Side-chain swaps in a nanobody against a LarC protein

The target is a LarC family nickel insertion protein from Pseudonocardia.

Target sequence: MLLAALVDAGADLDVVAEHVGRLGVEPMTLRRTLVERHAIGAVKIDVLAPADAEHRTWKGVRALLDAADLPGPVAALAHDAFARLAAAEGRVHRIDPQDVHFHEVGALDALADVVGVASALHLLELDELHASPVALGSGTSRGSHGLIPVPAPATLEILRAAQAPCYAGPSPREMCTPTGAALLAAAVTTWGQLPRMVPRAIGVGAGSRDLAEVPNVVRLVVGDRA

Starting nanobody, numbered sequentially along the chain: QWQLVESGGGLVQAGGSLRLSCTASGFLFRIRPTGWYRQTAGNEREWVAFILRTGGPVYADSVEGRFTISRDNAKNTVYLQMNSLKPEDTAVYYCAAAAGRGSDPDGSLYWGQGTPVTVSS

Predicted complex (target, then binder):
Amino acid sequence: MLLAALVDAGADLDVVAEHVGRLGVEPMTLRRTLVERHAIGAVKIDVLAPADAEHRTWKGVRALLDAADLPGPVAALAHDAFARLAAAEGRVHRIDPQDVHFHEVGALDALADVVGVASALHLLELDELHASPVALGSGTSRGSHGLIPVPAPATLEILRAAQAPCYAGPSPREMCTPTGAALLAAAVTTWGQLPRMVPRAIGVGAGSRDLAEVPNVVRLVVGDRA
Amino acid sequence: QWQLVESGGGLVQAGGSLRLSCTASGFLFRIRPTGWYRQTAGNEREWVAFILRTGGPVYADSVEGRFTISRDNAKNTVYLQMNSLKPEDTAVYYCAAAAGRGSDPDGSLYWGQGTPVTVSS
């Protein structure tokens, strides 16, 4: 959702794809499509990659980021997002963050999402990023060992550590993943309502699920303070 | 019109400390990710530490725990405190800031002139 909203708002997806490709992992394609969510037009970004990708440790991901020759701001933001993920997973599982295996977030699509969002934020030349409180969803979702609560334990731990405001709604489904929470925690400068601004560009990014209750989209407004 | 000026480099023995400074003119560090790269002889520049827009510091693995990056917004200056220096830290250190030229895949960075650091054994 975040990458798609940033691309729809004007981030150059070809440059984003170049940065993602510098990770030097299995070939990945970022596919942009136009979709509707409850009559709202949105961009969806799919990561097309080999199905047999290995899950990586935080140590392994750090090595990839250090070697990738990314612009410093992109590398630093991606590093911070994954470090927040590792700290949260380590706390949830009571293990050293350096030894954390990213079962859900070490896959190729998570690498592409984190580096892609970091790249897109850099390309938009933003001074500030404001976010509303995080909509978490509620209920349960299926994990590898049965049903797990929504929000995921790592999502809550990331938001707790960042002191990020959140709420349980509007869907009985997961609306914020651990990766999404980590990216927001690393990138958001101010939490609250939309600031007084003059809008110049609008982006709408769709999630993978078309929820019956609400449009599953992130809306991004790019502009200047008023 | 953007300029970055580094200072504080020099010769130090292993285990010693140095503090690098980078002062900007033409823009404010508080609104741009800013940090340090270094370049050893015969190698490409590598990032060392950055301050994100949030003010959060981030470090490369090779320097984490030994180096501290900070920002003084009143002086428009970024510092790199380098402790427990090793001969492997010998490099030219460059200040860099995000300039944002959105279509360039190599990123849009402004660079300082560099300040050499030599760590003797």

All structures and binding effects here are computed predictions, not measurements.

What happens when the starting nanobody, our first baseline, takes R53D and V58N? Predicted affinity decreases sharply, and the model cannot place the variant reliably. In the baseline, R53 hydrogen-bonds to the backbone of target L126 and rests against D127, while V58 covers target A76, H79 and D80. Aspartate may be repelled by D127, and polar asparagine may suit the valine's patch poorly.

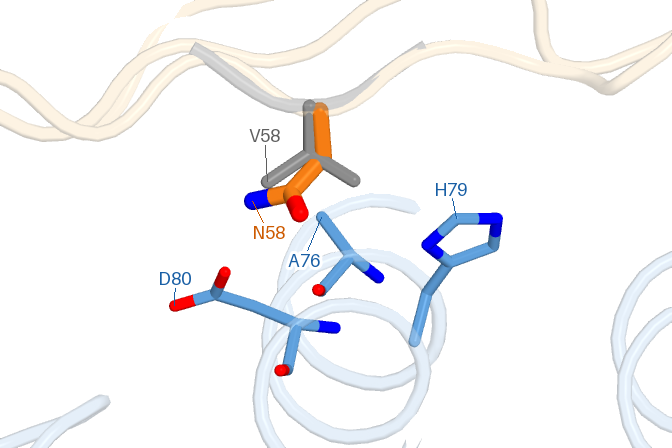
V58N near target A76, H79 and D80, with the old side chain gray, the new one orange and target residues blue. The close-ups each come from a single predicted structure, whose polar contacts are dashed; only those that persist from model to model count as bonds in the text.

How do G56S and S108G fare? Computed binding goes up, and this variant becomes the baseline. S56 now grazes target D80 and R84. Binder position 108 loses its faint contact with target H122, but the backbones of binder G107 and G102 gain hydrogen bonds to target H122 and E125, respectively. Glycine may let the CDR3 loop resettle, outweighing losses that include binder D106's salt bridge to target R22.

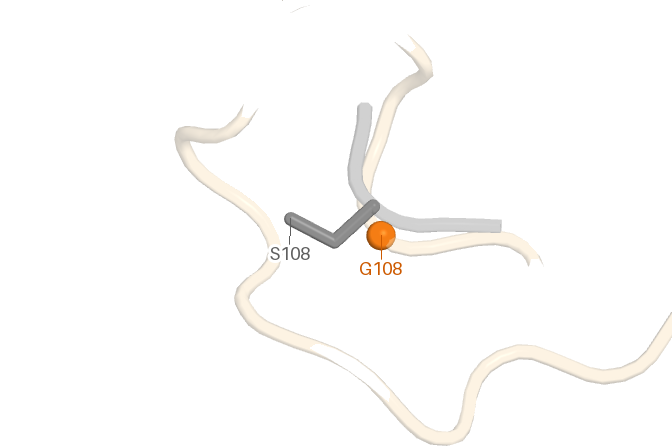
S108G, with no target residue near enough to draw.

What about F50L with V58A? The variant is far less likely to bind, by the model, and has no dependable bound structure. The baseline's F50 ring lies over target G72, P73 and A76, next to the patch under binder V58. Shrinking both side chains probably leaves this helix poorly covered.

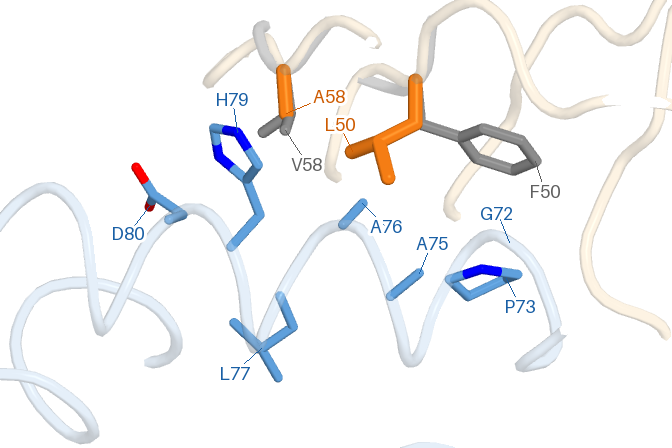
F50L and V58A with target G72, P73, A76, H79 and D80.

What do A98V and G100S do in CDR3? The predicted effect is strongly negative, leaving the complex uncertain. Binder A98 only brushes target P73 and H122, and G100 brushes target E125. Such light contacts explain little, though the loop may need small residues to hold its shape.

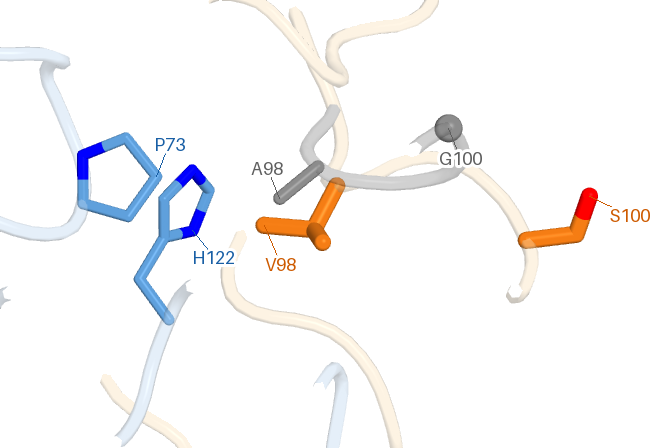
A98V and G100S with target P73 and H122.

How does the model respond to R53K and S103M? Computed binding goes down steeply, with no trustworthy placement. Lysine keeps the charge of R53 but lacks its broad hydrogen-bonding head, which may matter beside target L126 and D127. Methionine adds bulk where S103 skims target L123. Either swap could be responsible.

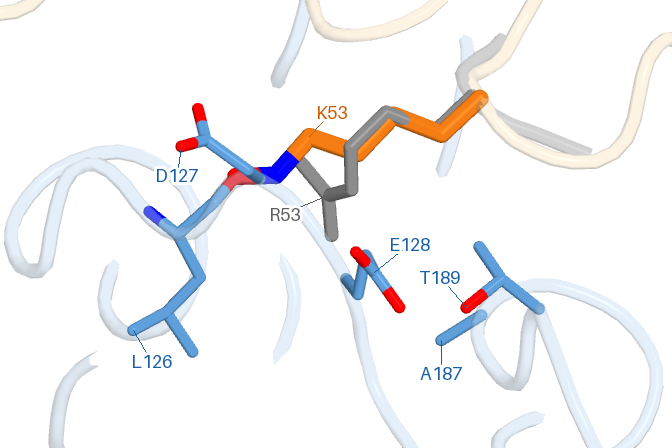
R53K with target L126, D127 and E128.

What follows from L52F and Y59K? The pair is predicted to diminish binding greatly, and no clear binding mode emerges. Binder L52 nestles against target A76, L77 and D80, where a rigid ring may not fit. Y59 lies at the edge of target R62 and H79, so lysine might also bring two positive charges together.

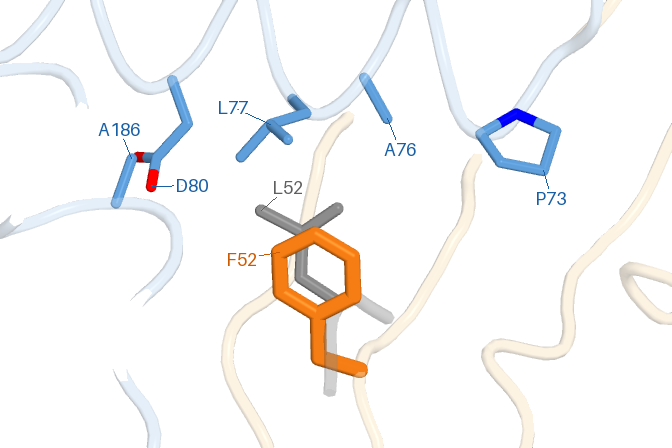
L52F with target A76, L77 and D80.

What comes of adding two glutamates, P57E and L109E? Predicted affinity increases, and both join the baseline. Binder position 57 makes no lasting target contact before or after, and E109 leans on target P73 as leucine did. Elsewhere, binder A98 gains packing on target P73, and binder P105 on target V15 and E18, while G102 loses its bond to target E125. The benefit may therefore be indirect.

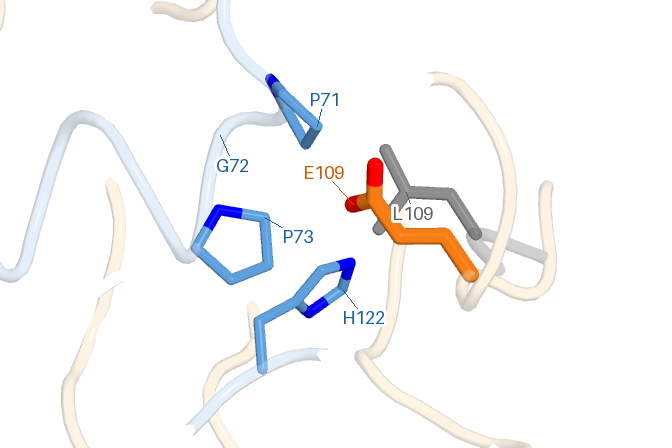
L109E with target P71, G72, P73 and H122.

Do R32N and V58T make a difference? They leave the nanobody much less likely to bind, by the model, which finds no convincing fit. Asparagine cannot keep R32's salt bridges to target E125 and D127. Threonine resembles valine in shape but brings a hydroxyl toward target A76 and H79. Both lost charge pairing and added polarity are plausible costs.

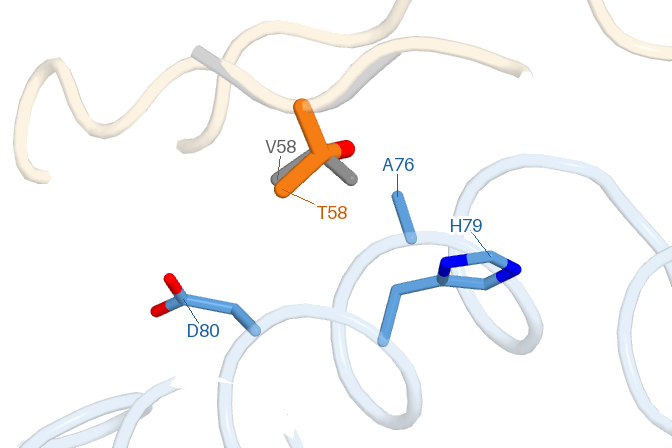
V58T with target A76, H79 and D80.

How about T54V together with A99L? Computed binding falls a long way, and the new contacts cannot be read reliably. Binder T54 sits against target A187, and A99 just reaches target E125. Removing the threonine hydroxyl may hurt, as may placing a larger nonpolar group beside an acid.

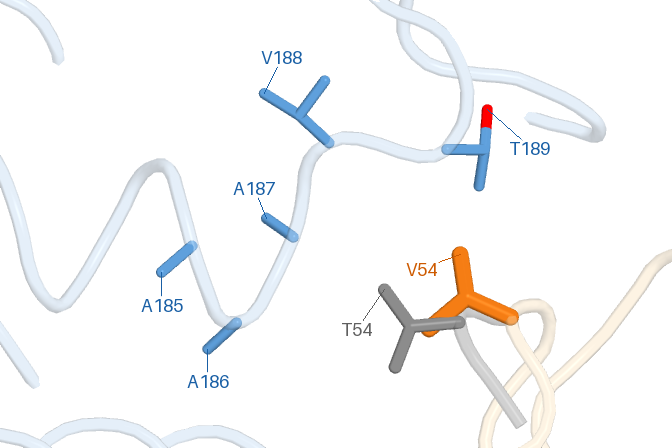
T54V with target A186, A187 and T189.

What is the effect of R101K and D106T? Predicted affinity is about the same, so the baseline stays. Binder position 101 trades a hydrogen bond to the backbone of target G10 for one from its own backbone to target E125. T106 gives up the salt bridge to target R22, present again in this baseline, and binder P105 loses its hold on target V15, E18 and H19. These contacts appear replaceable.

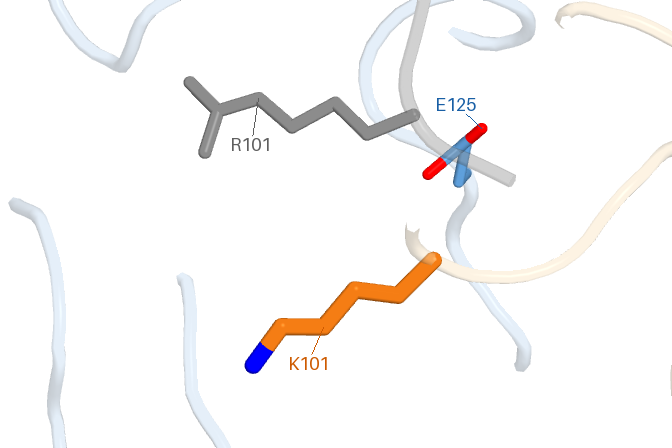
R101K with target E125.

Where do L52I and G102S lead? They are predicted to boost binding and are carried forward. I52 keeps leucine's contacts with target A76, L77 and D80, and binder W47 gains packing on A76. Where glycine hardly met target L123, S102 forms a backbone-to-backbone hydrogen bond. Serine may steady the loop in a suitable shape, though neither swap is tested alone.

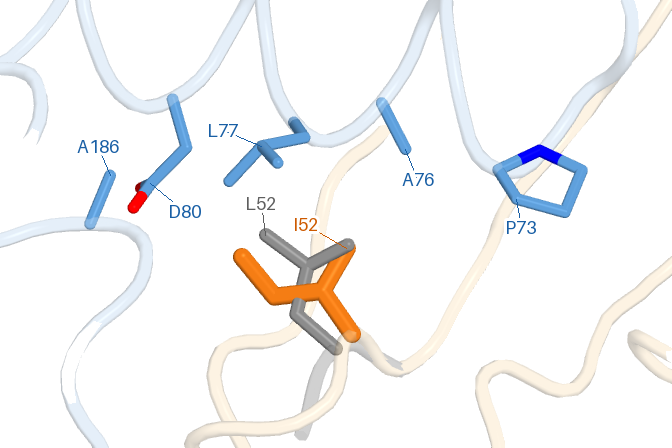
L52I with target A76, L77 and D80.

What changes with I31K and R101H? Computed binding holds roughly level, and neither is kept. K31 still lies against target D127 and adds a salt bridge to E128. H101 rests on target L123 and L124, shedding both arginine's hydrogen bond to target G10 and its closeness to the positive target R200. Gains and losses may cancel.

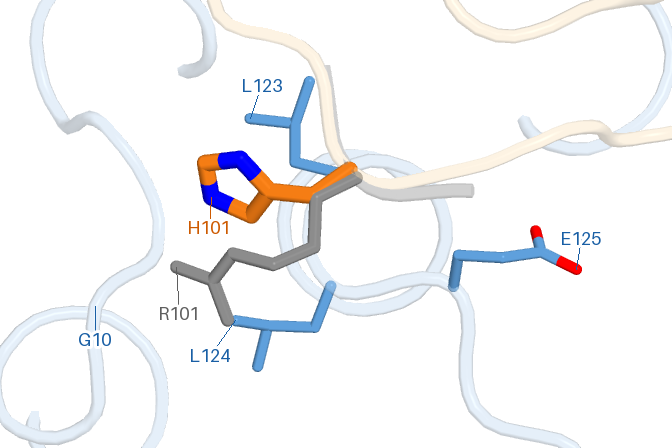
R101H with target G10, L123 and L124.

How do two tyrosines, S56Y and R101Y, perform? Predicted affinity decreases greatly, and the model settles on no firm arrangement. In the baseline, S56 hydrogen-bonds to target R84, and R101 contacts target G10 and L124. Since position 101 has accepted lysine and histidine, crowding at 56 is a reasonable suspect, although either ring could be too large.

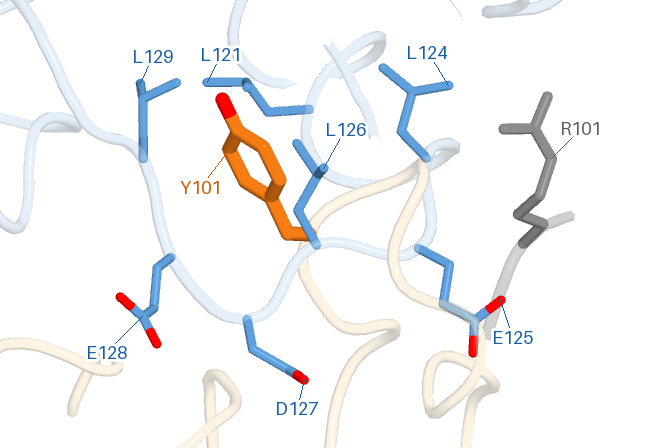
R101Y with target L124, E125 and L126.

And two glutamines, F50Q and V58Q? The predicted effect is heavily negative, with no credible complex. Flexible polar chains replace the nonpolar cover on target G72, P73, A76 and H79. Like the earlier leucine and alanine pair, this suggests that the helix needs well-fitted hydrophobic partners.

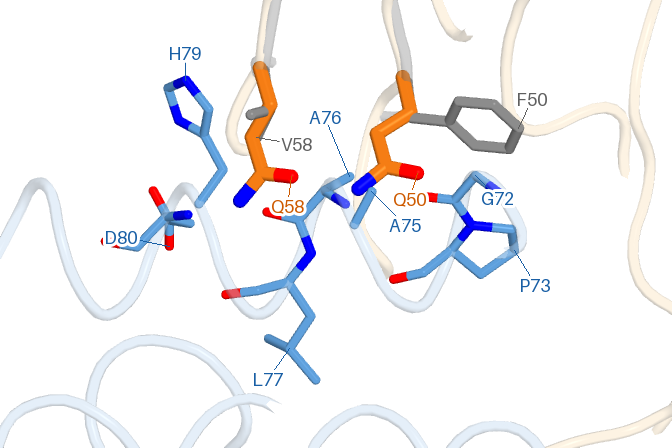
F50Q and V58Q with target G72, P73, A76, H79 and D80.

What if R53K is paired with R101K? Computed binding goes down, and the baseline stands. K53 hydrogen-bonds to the backbone of target L126, which the baseline's arginine now only grazes. K101 stays on target L124 but loses the bond to G10, and binder W47 slips off target A76. The contacts give no clear cause, but the earlier neutral variant containing R101K casts suspicion on R53K.

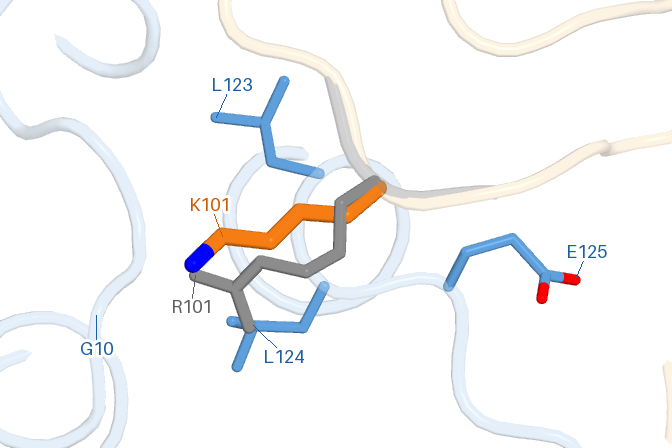
R101K with target G10, L123 and L124.

What results from T54I and G108Y? By the model, binding becomes far less likely, and the nanobody's position is unresolved. Isoleucine removes the hydroxyl beside target A187, as valine did. Tyrosine replaces a flexible glycine near target H122 and could disturb the neighboring hydrogen bond from binder G107.

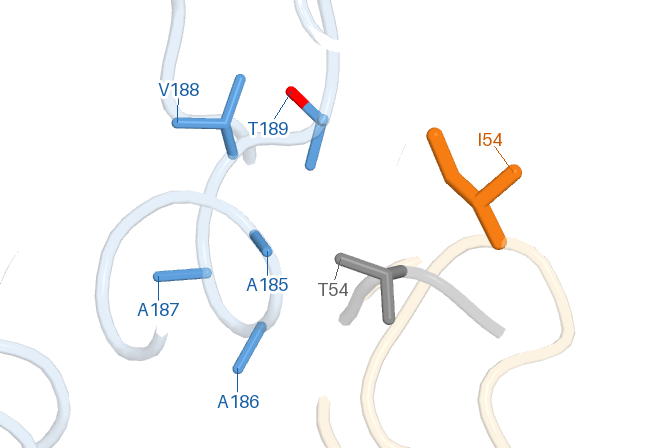
T54I with target A186, A187 and T189.

How do I31L and I52L compare with the baseline? Predicted affinity is essentially unchanged, so neither is adopted. L31 keeps the contact with target D127, and L52 those with target A76, L77 and D80, though binder W47 loses its packing on A76. Both positions seem to accept either isomer, hinting that G102S mattered more than L52I in their shared gain.

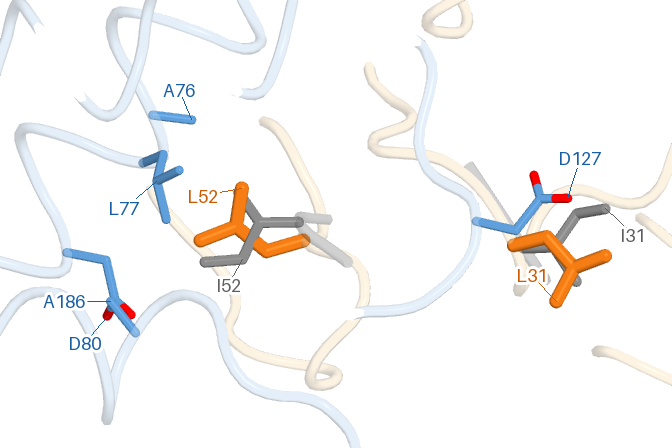
I31L and I52L with target A76, L77, D80 and D127.

The best design carries L52I, G56S, P57E, G102S, S108G and L109E. It is predicted to bind far better than the start, with a confidently modelled interface.

Final sequence: QWQLVESGGGLVQAGGSLRLSCTASGFLFRIRPTGWYRQTAGNEREWVAFIIRTGSEVYADSVEGRFTISRDNAKNTVYLQMNSLKPEDTAVYYCAAAAGRSSDPDGGEYWGQGTPVTVSS

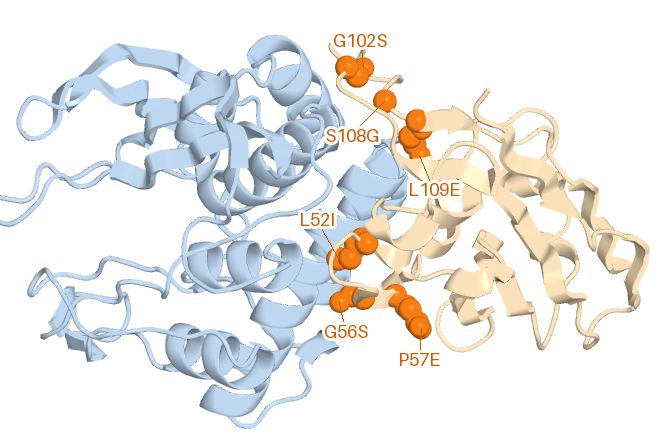
The final complex, with the target pale blue, the binder pale orange and side chains that differ from the start as orange spheres.

Against this target, the predictions favor close nonpolar packing along the helix from G72 to D80. The binder supplies it with aromatic W47 and F50, isoleucine or leucine at 52, and valine at 58. Every variant replacing V58 loses heavily in predicted binding, although each carries a second swap.

Around that core, the favored design pairs binder R32 with target D127, and binder D61 and E64 with target R62. It keeps R53 and T54, and offers target R84 a small hydrogen-bonding serine at 56. In CDR3, serine at 102 and glycine at 108 accompany backbone hydrogen bonds to target L123 and H122, while binder positions 31 and 101 allow some variety.

Because the swaps come in pairs, blame for any single one is an inference. Still, the predictions argue against smaller or polar residues at binder positions 50 and 58, rings at 52, 56 and 108, extra bulk at 98 to 100, and replacing R32, R53 or T54.